Biochemist: What stands out on this target is an acidic side chain, a glutamate on an exposed helix, with two greasy strands and a polar loop nearby. The target is the DUF2188 domain-containing protein from Cupriavidus, and the binder is an 88-residue minibinder.
Target sequence: MPRKEVHIVAAGDRWAVVADGGHGRETFRTLEDAIAAGAEKARQRQVELLIHGRDGHVRQRSTFVEGSPSL
Starting binder: MSEEPSPFWSPEQRELFREFLRLLRLVRRAYREGKVSERIRNIFLVQFYAFRSPPLSKRQLRRYRRFIRKIREAILREIREAERRAAQ

The predicted pose of the binder on its target:
């Protein structure tokens, strides 16, 4: 079954880090700050990090180093 | 603050983190100046922030060295292209 990925989504003029089906999300003023929190959370949980554009589409999917990130 | 090395890292991981920090400064400036894409910047940032937490094995460090080499080349290529277009 699918694992609980970590998502970064637009939330108005802020960015939200969403896990566990969207409950208990934290917001950040910049995408970089959201990436910092989201990457750490995804690494700790060993799940993918998905970054959404402001249009809602997934623009980037990232994994841990052992999964060998591709450019 | 989150950019500081862990006291439990090997010398190899500390060295690699210093290289990441140099690239972080370059990427932030280049992105601010419109010289690197958001895609390349975000790929870099994800791995930078994923890197800094636990001690890594020698195999993991080798994979990160490979990633750093590849992402550095991609960043520099985008910068050179942007500067070439600006010169025309």
């Amino acid at each position: 079954m699918p694992r609980k990925e970590v998502h970064i989504v637009a939330a108005g003029d802020r960015w939200a880090v969403v896990a566990d089906g969207g409950h208990g999300r934290e917001t950040f003023r910049t995408l970089e700050d959201a990436i910092a929190a989201g990457a750490e959370k995804a690494r700790q949980r060993q799940v993918e990090l998905l970054i959404h554009g402001r249009d809602g589409h997934v623009r980037q999917r990232s994994t841990f180093v052992e999964g060998s990130p591709s450019l | 603050m989150s950019e500081e090395p862990s006291p439990f890292w090997s010398p190899e991981q500390r060295e690699l983190f210093r290289e990441f920090l140099r690239l972080l400064r370059l990427v932030r400036r280049a992105y601010r100046e419109g010289k690197v894409s958001e895609r390349i910047r975000n790929i870099f940032l994800v791995q930078f922030y994923a890197f800094r937490s636990p001690p890594l094995s020698k195999r993991q460090l080798r994979r990160y060295r490979r990633f750093i080499r590849k992402i550095r080349e991609a960043i520099l290529r985008e910068i050179r292209e942007a500067e070439r277009r600006a010169a025309q």
That glutamate is target E32. How does the starting binder meet it?

Structural biologist: Binder R28, on helix 1, forms a salt bridge with it, and binder Y49, on helix 2, adds a hydrogen bond. Helix 2 also covers target I35 and L49, while helix 3 reaches target V65, E66 and P69 in the loop near the end of the chain. All of this, structures and binding outcomes alike, is computed by a prediction model, not measured, and real binding could differ.

Biochemist: The first step is Y49L, in the middle of helix 2. What does that change do?

Structural biologist: It is predicted to bind far more weakly, so the starting design remains the current lead. Y49 hydrogen-bonds to target E32 and packs against target I35 and A36. With L49 the model settles on no reliable placement, so there are no new contacts to read. A likely reason is that leucine has no polar group to offer the charged E32.

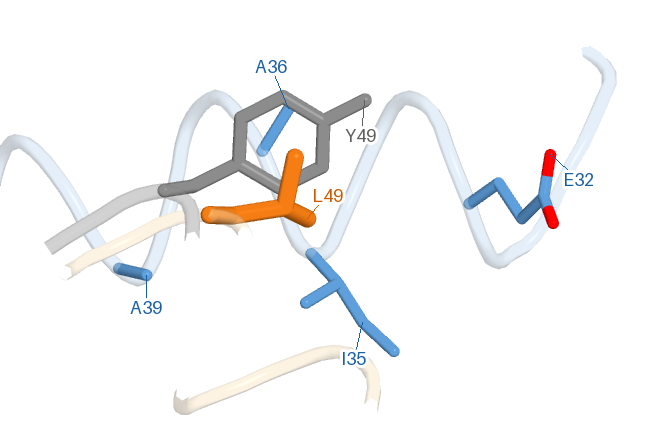
Close-up of Y49L in the binder, with the old side chain in gray, the new one in orange, and target residues E32, I35, A36 and A39 in blue. The close-ups each come from a single predicted structure, whose polar contacts are dashed; some don't hold up in repeat predictions, and the text doesn't count them.

Biochemist: The second step is I43T, near the start of helix 2, on the current lead. How does it fare?

Structural biologist: This one is predicted to bind more tightly, and it becomes the current lead. I43 packs against target L71, the last residue of the chain. T43 hydrogen-bonds to target Q60 on a strand instead, and its neighbors join in: binder N42 hydrogen-bonds to Q60, and binder R39 packs on it and bonds to it through its backbone. Probably a small polar side chain simply suits the polar Q60 better than a greasy one.

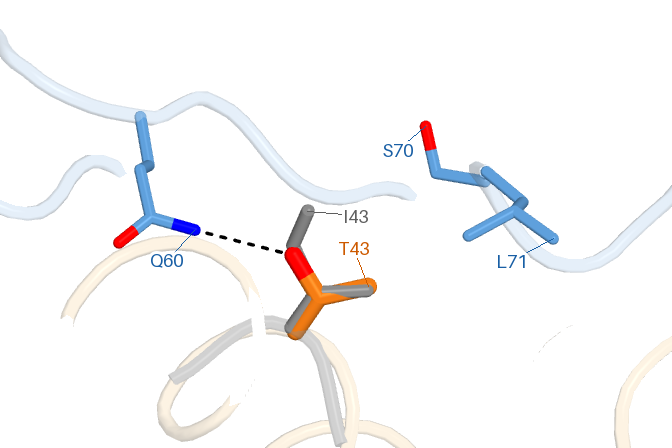
Close-up of I43T in the binder, with target residues Q60, S70 and L71.

Biochemist: Now three changes together, R41Y/L45N/R63I. The first two are on helix 2 and the third is on helix 3.

Structural biologist: The trio is predicted to bind more weakly, and the current lead stays. R41 has a salt bridge with target E32, which Y41 replaces with a hydrogen bond. L45 packs on target E32 and I35, but N45 hardly meets either. R63 gives up a hydrogen bond to the backbone of target E66, and I63 packs on target G67, S68 and P69 instead. Binder I71 also picks up target L71. Losing the greasy contact at 45 may matter, but the three changes can't be separated.

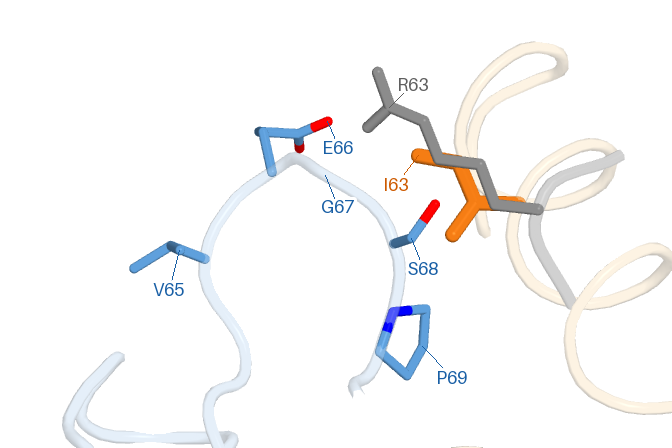
Close-up of R63I in the binder, with target residues V65, E66, G67, S68 and P69.

Biochemist: F67L is a single change on helix 3, facing the end of the target chain. What happens there?

Structural biologist: Predicted binding is essentially unchanged, and the current lead is kept. F67 packs on target P69 and L71, and L67 has no lasting contact with the target. Binder Q47 also lets go of P69, while binder Q60 gains a hydrogen bond to the backbone of target E66. The aromatic ring's contact with the chain end seems to be worth little in the model.

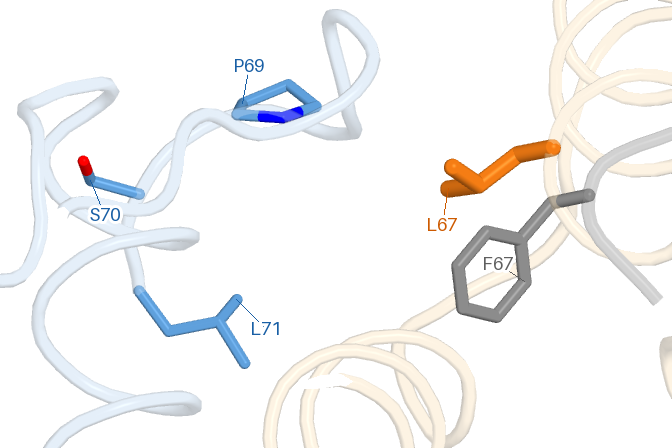
Close-up of F67L in the binder, with target residues P69, S70 and L71.

Biochemist: And E38I/R59F/K70A, with one change at the start of helix 2 and two on helix 3?

Structural biologist: No real difference is predicted, so the current lead carries on. Position 38 only grazes target L31 and Q60, and position 59 only grazes target E66, both before and after. K70 packs on target L71, and A70 keeps just a trace of that. These look like edge positions, where a side chain's character has little to act on.

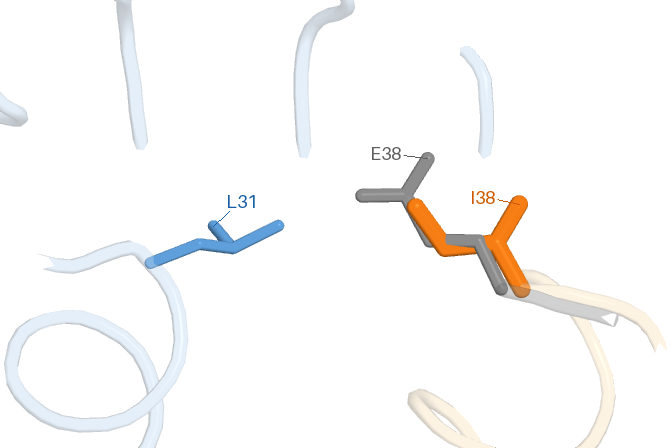
Close-up of E38I in the binder, with target residue L31.

Biochemist: The next step goes back to the middle of the interface with Q47L/A50Y on helix 2 and Q60P on helix 3.

Structural biologist: Together they are predicted to bind more weakly, and the current lead is unchanged. Q47 hydrogen-bonds to the backbone of target T63 and packs on P69; L47 loses the bond and packs on P69 and L71. A50 touches target R43 and F64 and has a backbone hydrogen bond to R43. Y50 packs on A42, R43 and F64 without that bond. P60 loses Q60's light touch on target V65 and E66. The binder also shifts on the target, with T43 now packing on L71 and F51 on F64. Tyrosine's bulk at 50 may be part of the cause, though no single change can be blamed.

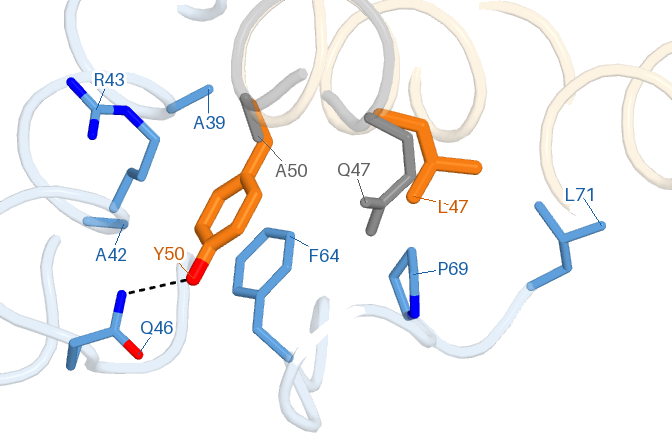
Close-up of Q47L and A50Y in the binder, with target residues A39, A42, R43, Q46, F64, P69 and L71.

Biochemist: What about T43I/Q47E, two changes on the same helix? The first puts the original isoleucine back.

Structural biologist: The pair is predicted to bind more weakly, so T43 and Q47 stay in the current lead. I43 returns to target L71 and loses the hydrogen bond to target Q60. The contacts that binder R39 and N42 make with Q60 go too. E47 still packs on target P69 but no longer bonds to the backbone of T63. Losing the polar cluster around Q60 fits the result, although Q47E could share the blame.

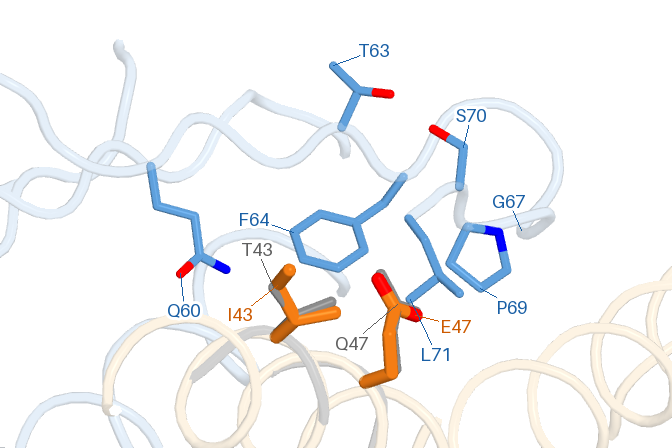
Close-up of T43I and Q47E in the binder, with target residues Q60, T63, F64, G67, P69, S70 and L71.

Biochemist: Then R28F/Q60E/I71K, with R28 on helix 1 and the other two on helix 3.

Structural biologist: Here the model expects far weaker binding, and the current lead holds. R28 forms the salt bridge with target E32, while F28 makes no steady contact at all. Binder Y49 loses its hydrogen bond to E32 as well. E60 swaps a faint touch on target V65 and E66 for one on G67, K71 packs on target L71, and binder Y64 reaches P69. Removing a positive charge from beside E32 is a plausible cause, but the other changes are not ruled out.

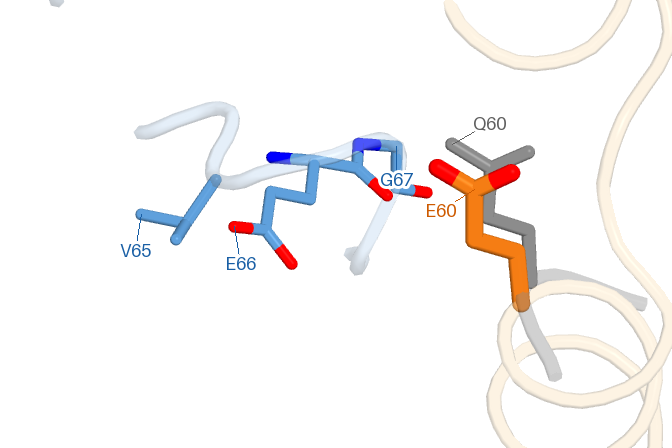
Close-up of Q60E in the binder, with target residues V65, E66 and G67.

Biochemist: L45H/Q47S/S53E puts three changes along helix 2. What is the verdict?

Structural biologist: A large loss: it is predicted to bind far more weakly, and the current lead stands. H45 still packs on target E32 and I35, as L45 does. S47 keeps P69 but drops the hydrogen bond to the T63 backbone. E53 packs on target R43 without the hydrogen bond that S53 makes. Elsewhere, binder Y49 packs on E32, Q60 bonds to the backbone of E66, and Y64 packs on P69. Two lost hydrogen bonds point the right way, but the contacts don't fully explain so large a drop.

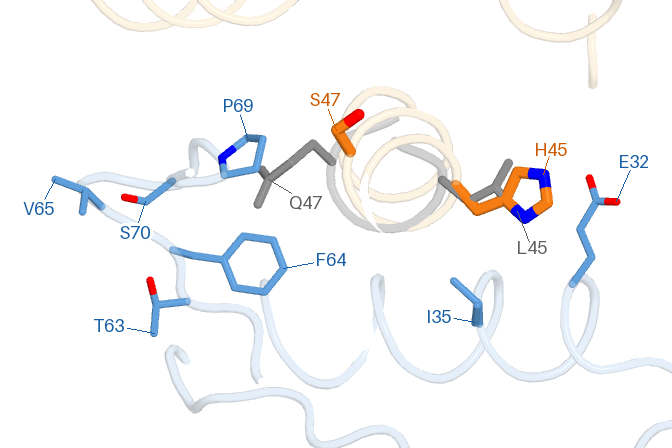
Close-up of L45H and Q47S in the binder, with target residues E32, I35, T63, F64, V65, P69 and S70.

Biochemist: Position 49 comes up again, this time as Y49Q alone.

Structural biologist: Predicted binding hardly moves, and the current lead keeps its tyrosine. Y49 hydrogen-bonds to target E32 and packs on A36. Q49 loses that bond but packs on A36, A39 and E40. Binder N42 gains target I51, while V46 loses L49. Glutamine, being polar, is probably at ease near these charged residues in a way leucine is not, so the hydrogen bond to E32 doesn't look essential by itself.

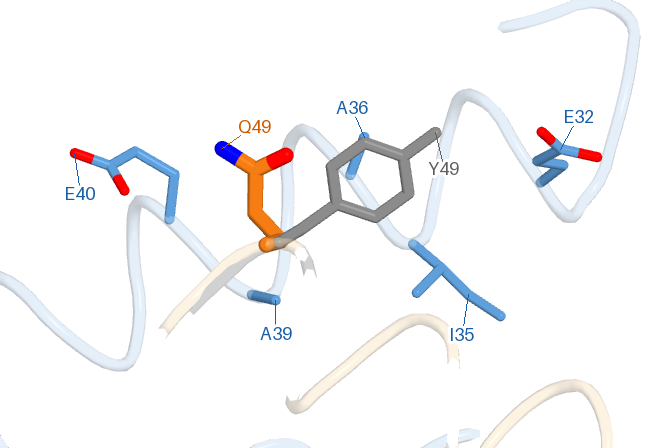
Close-up of Y49Q in the binder, with target residues E32, I35, A36, A39 and E40.

Biochemist: Now the loop between helices 2 and 3, with P54G/L56S.

Structural biologist: The pair is predicted to bind more tightly and becomes the current lead. P54 barely meets target R43 and L56 meets nothing. Afterwards G54 hydrogen-bonds to R43 through its backbone, and so does P55, while S56 also bonds to R43. Binder S53 packs on target E40, and Y49 on E32. A more polar loop likely suits the charged arginine, though the two changes aren't tested apart.

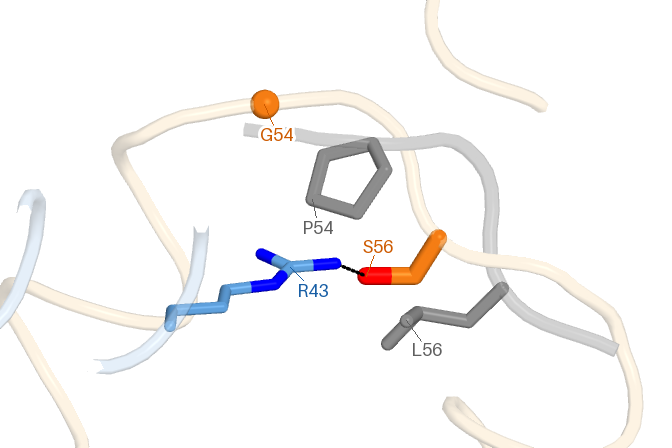
Close-up of P54G and L56S in the binder, with target residue R43.

Biochemist: L45E/S53Y/F67L mixes two changes on helix 2 with one on helix 3, F67L, which has already been tried alone.

Structural biologist: It is predicted to bind far more weakly, leaving the current lead as it is. The binder adopts a different pose. L45 packs on target E32, whereas E45 only brushes L31. S53 packs on target E40, whereas Y53 hydrogen-bonds to E32 and packs on E32, I35 and A36. L67 loses F67's contact with target L71. A negative charge at 45, close to the negative E32, may drive the binder away. F67L made little difference on the earlier lead, so it is a less likely culprit.

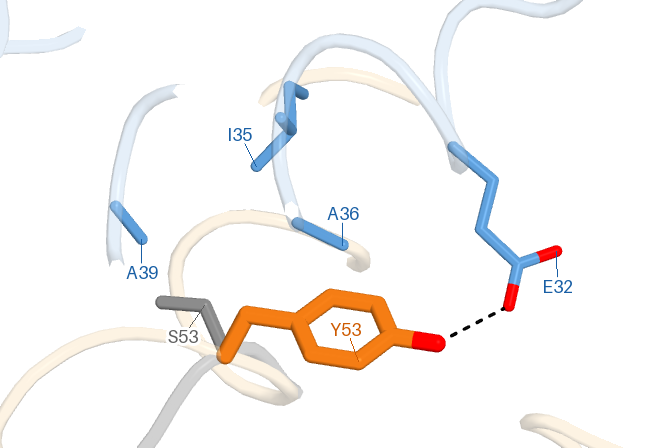
Close-up of S53Y, with the old binder laid onto the new pose and target residues E32, I35, A36 and A39.

Biochemist: E38I returns, now paired with K70H on helix 3.

Structural biologist: The model sees no meaningful change, and the current lead remains. I38 still grazes target L31 and Q60 but misses R59, which E38 also grazed. K70 packs on target L71, and H70 barely reaches it. As before, these sites probably sit too far out for charge or greasiness to count for much.

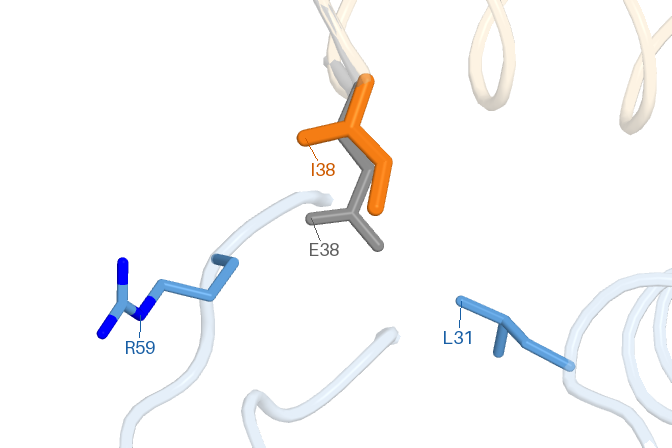
Close-up of E38I in the binder, with target residues L31 and R59.

Biochemist: F51M is a single change near the end of helix 2. Does methionine behave differently from phenylalanine?

Structural biologist: Not noticeably: predicted binding is about level, and the current lead keeps F51. F51 has only a slight contact with target R43. M51 hydrogen-bonds to R43, but through its backbone, and binder L45 gains target I35. Since the new bond doesn't come from the side chain, the swap between two greasy residues may matter little.

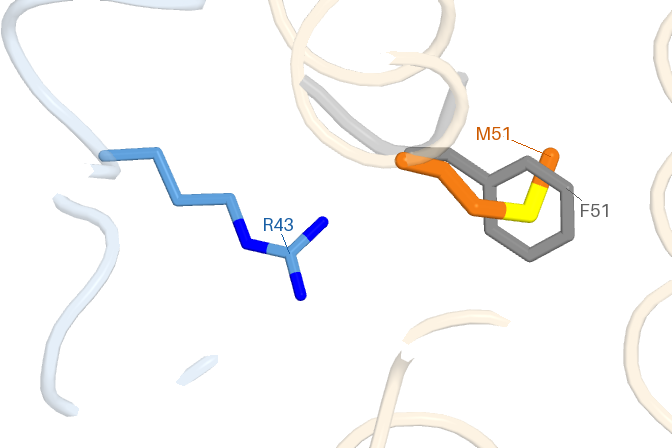
Close-up of F51M in the binder, with target residue R43.

Biochemist: W9M/R39W/F67L changes a loop near the start of the chain, the start of helix 2, and helix 3.

Structural biologist: The combination is predicted to bind more tightly, and it becomes the current lead. Position 9 touches nothing before or after. R39 hydrogen-bonds to the backbone of target R59, packs on target Q60 and bonds to it through its own backbone; W39 keeps both Q60 contacts and loses the one to R59. L67 trades F67's packing on L71 for a faint touch on V65. Binder Q60 now packs on target V65 and bonds to the backbone of E66, and P55 packs on S70, though G54 loses its bond to R43. Tryptophan's broad surface against Q60 may help, but no variant isolates it.

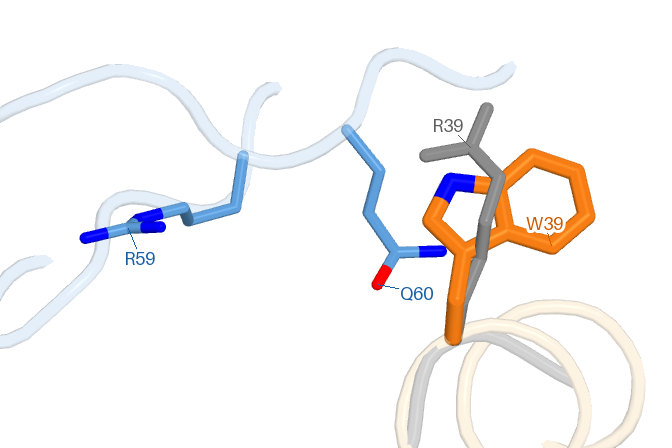
Close-up of R39W in the binder, with target residues R59 and Q60.

Biochemist: And F8Y/Q60S/Y64W, with one change in the first loop and two on helix 3?

Structural biologist: That set is predicted to bind more weakly, so the current lead is retained. Position 8 has no steady contact either way. Q60 packs on target V65 and hydrogen-bonds to the backbones of E66 and G67; S60 has only a hydrogen bond to S68. Y64 packs on target R43 and V65, and W64 moves to P69. Binder Q47 loses the T63 backbone and P55 loses S70, while L45 gains I35, and F51 and G54 gain backbone bonds to R43. Serine may be too short to replace glutamine here, though Y64W could contribute.

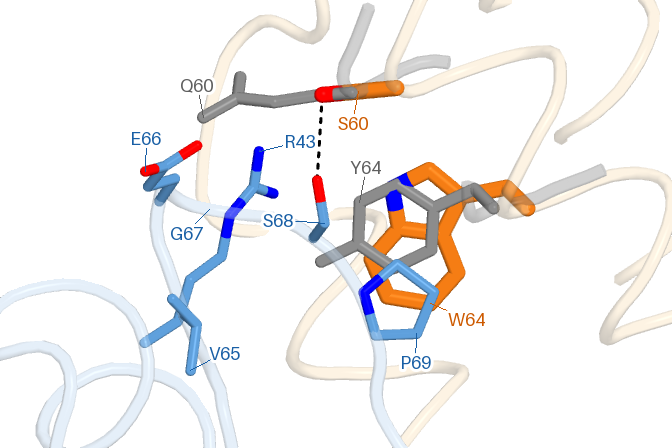
Close-up of Q60S and Y64W in the binder, with target residues R43, V65, E66, G67, S68 and P69.

Biochemist: Where does that leave the best design?

Structural biologist: The overall best is the lead from the W9M/R39W/F67L step, which also carries I43T and P54G/L56S. It is predicted to bind far more tightly than the starting design.
Final binder: MSEEPSPFMSPEQRELFREFLRLLRLVRRAYREGKVSEWIRNTFLVQFYAFRSGPSSKRQLRRYRRLIRKIREAILREIREAERRAAQ

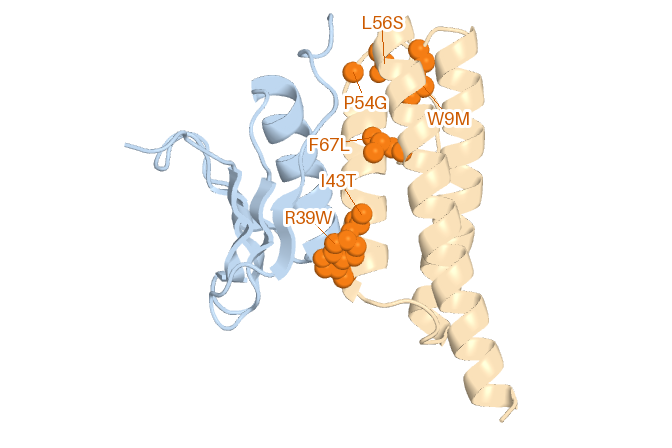
The whole final complex, with the target in pale blue, the binder in pale orange, and the side chains that differ from the start as orange spheres.

Biochemist: So what does this target want from a binder?

Structural biologist: The predictions favor positive charge facing target E32, from binder R28 and R41, though both were changed only in company. Position 49 wants a polar side chain: tyrosine and glutamine do about equally well, and leucine does badly. Near target Q60, a small polar residue at 43 is the best-supported choice, because I43T helps on its own.

Biochemist: And the rest of the interface?

Structural biologist: Leucine at 45 looks worth keeping, since asparagine, histidine and glutamate all appear in weaker combinations. Glutamine at 47 and at 60 looks useful for reaching the backbone of the target's loop, from T63 to G67. Every replacement tried at either position came in a weaker set, so that lesson is likely, not proven. Around target R43, a polar loop at 54 to 56 is favored, and the small A50 seems safer than a bulky residue.

Biochemist: Where is there freedom, and what should be avoided?

Structural biologist: Positions 38, 51 and 70 tolerate change with little predicted effect, and so does 67 when changed alone. The things to avoid are a purely greasy side chain at 49, the loss of polar contacts around target Q60 and, more tentatively, negative charge at 45 beside E32.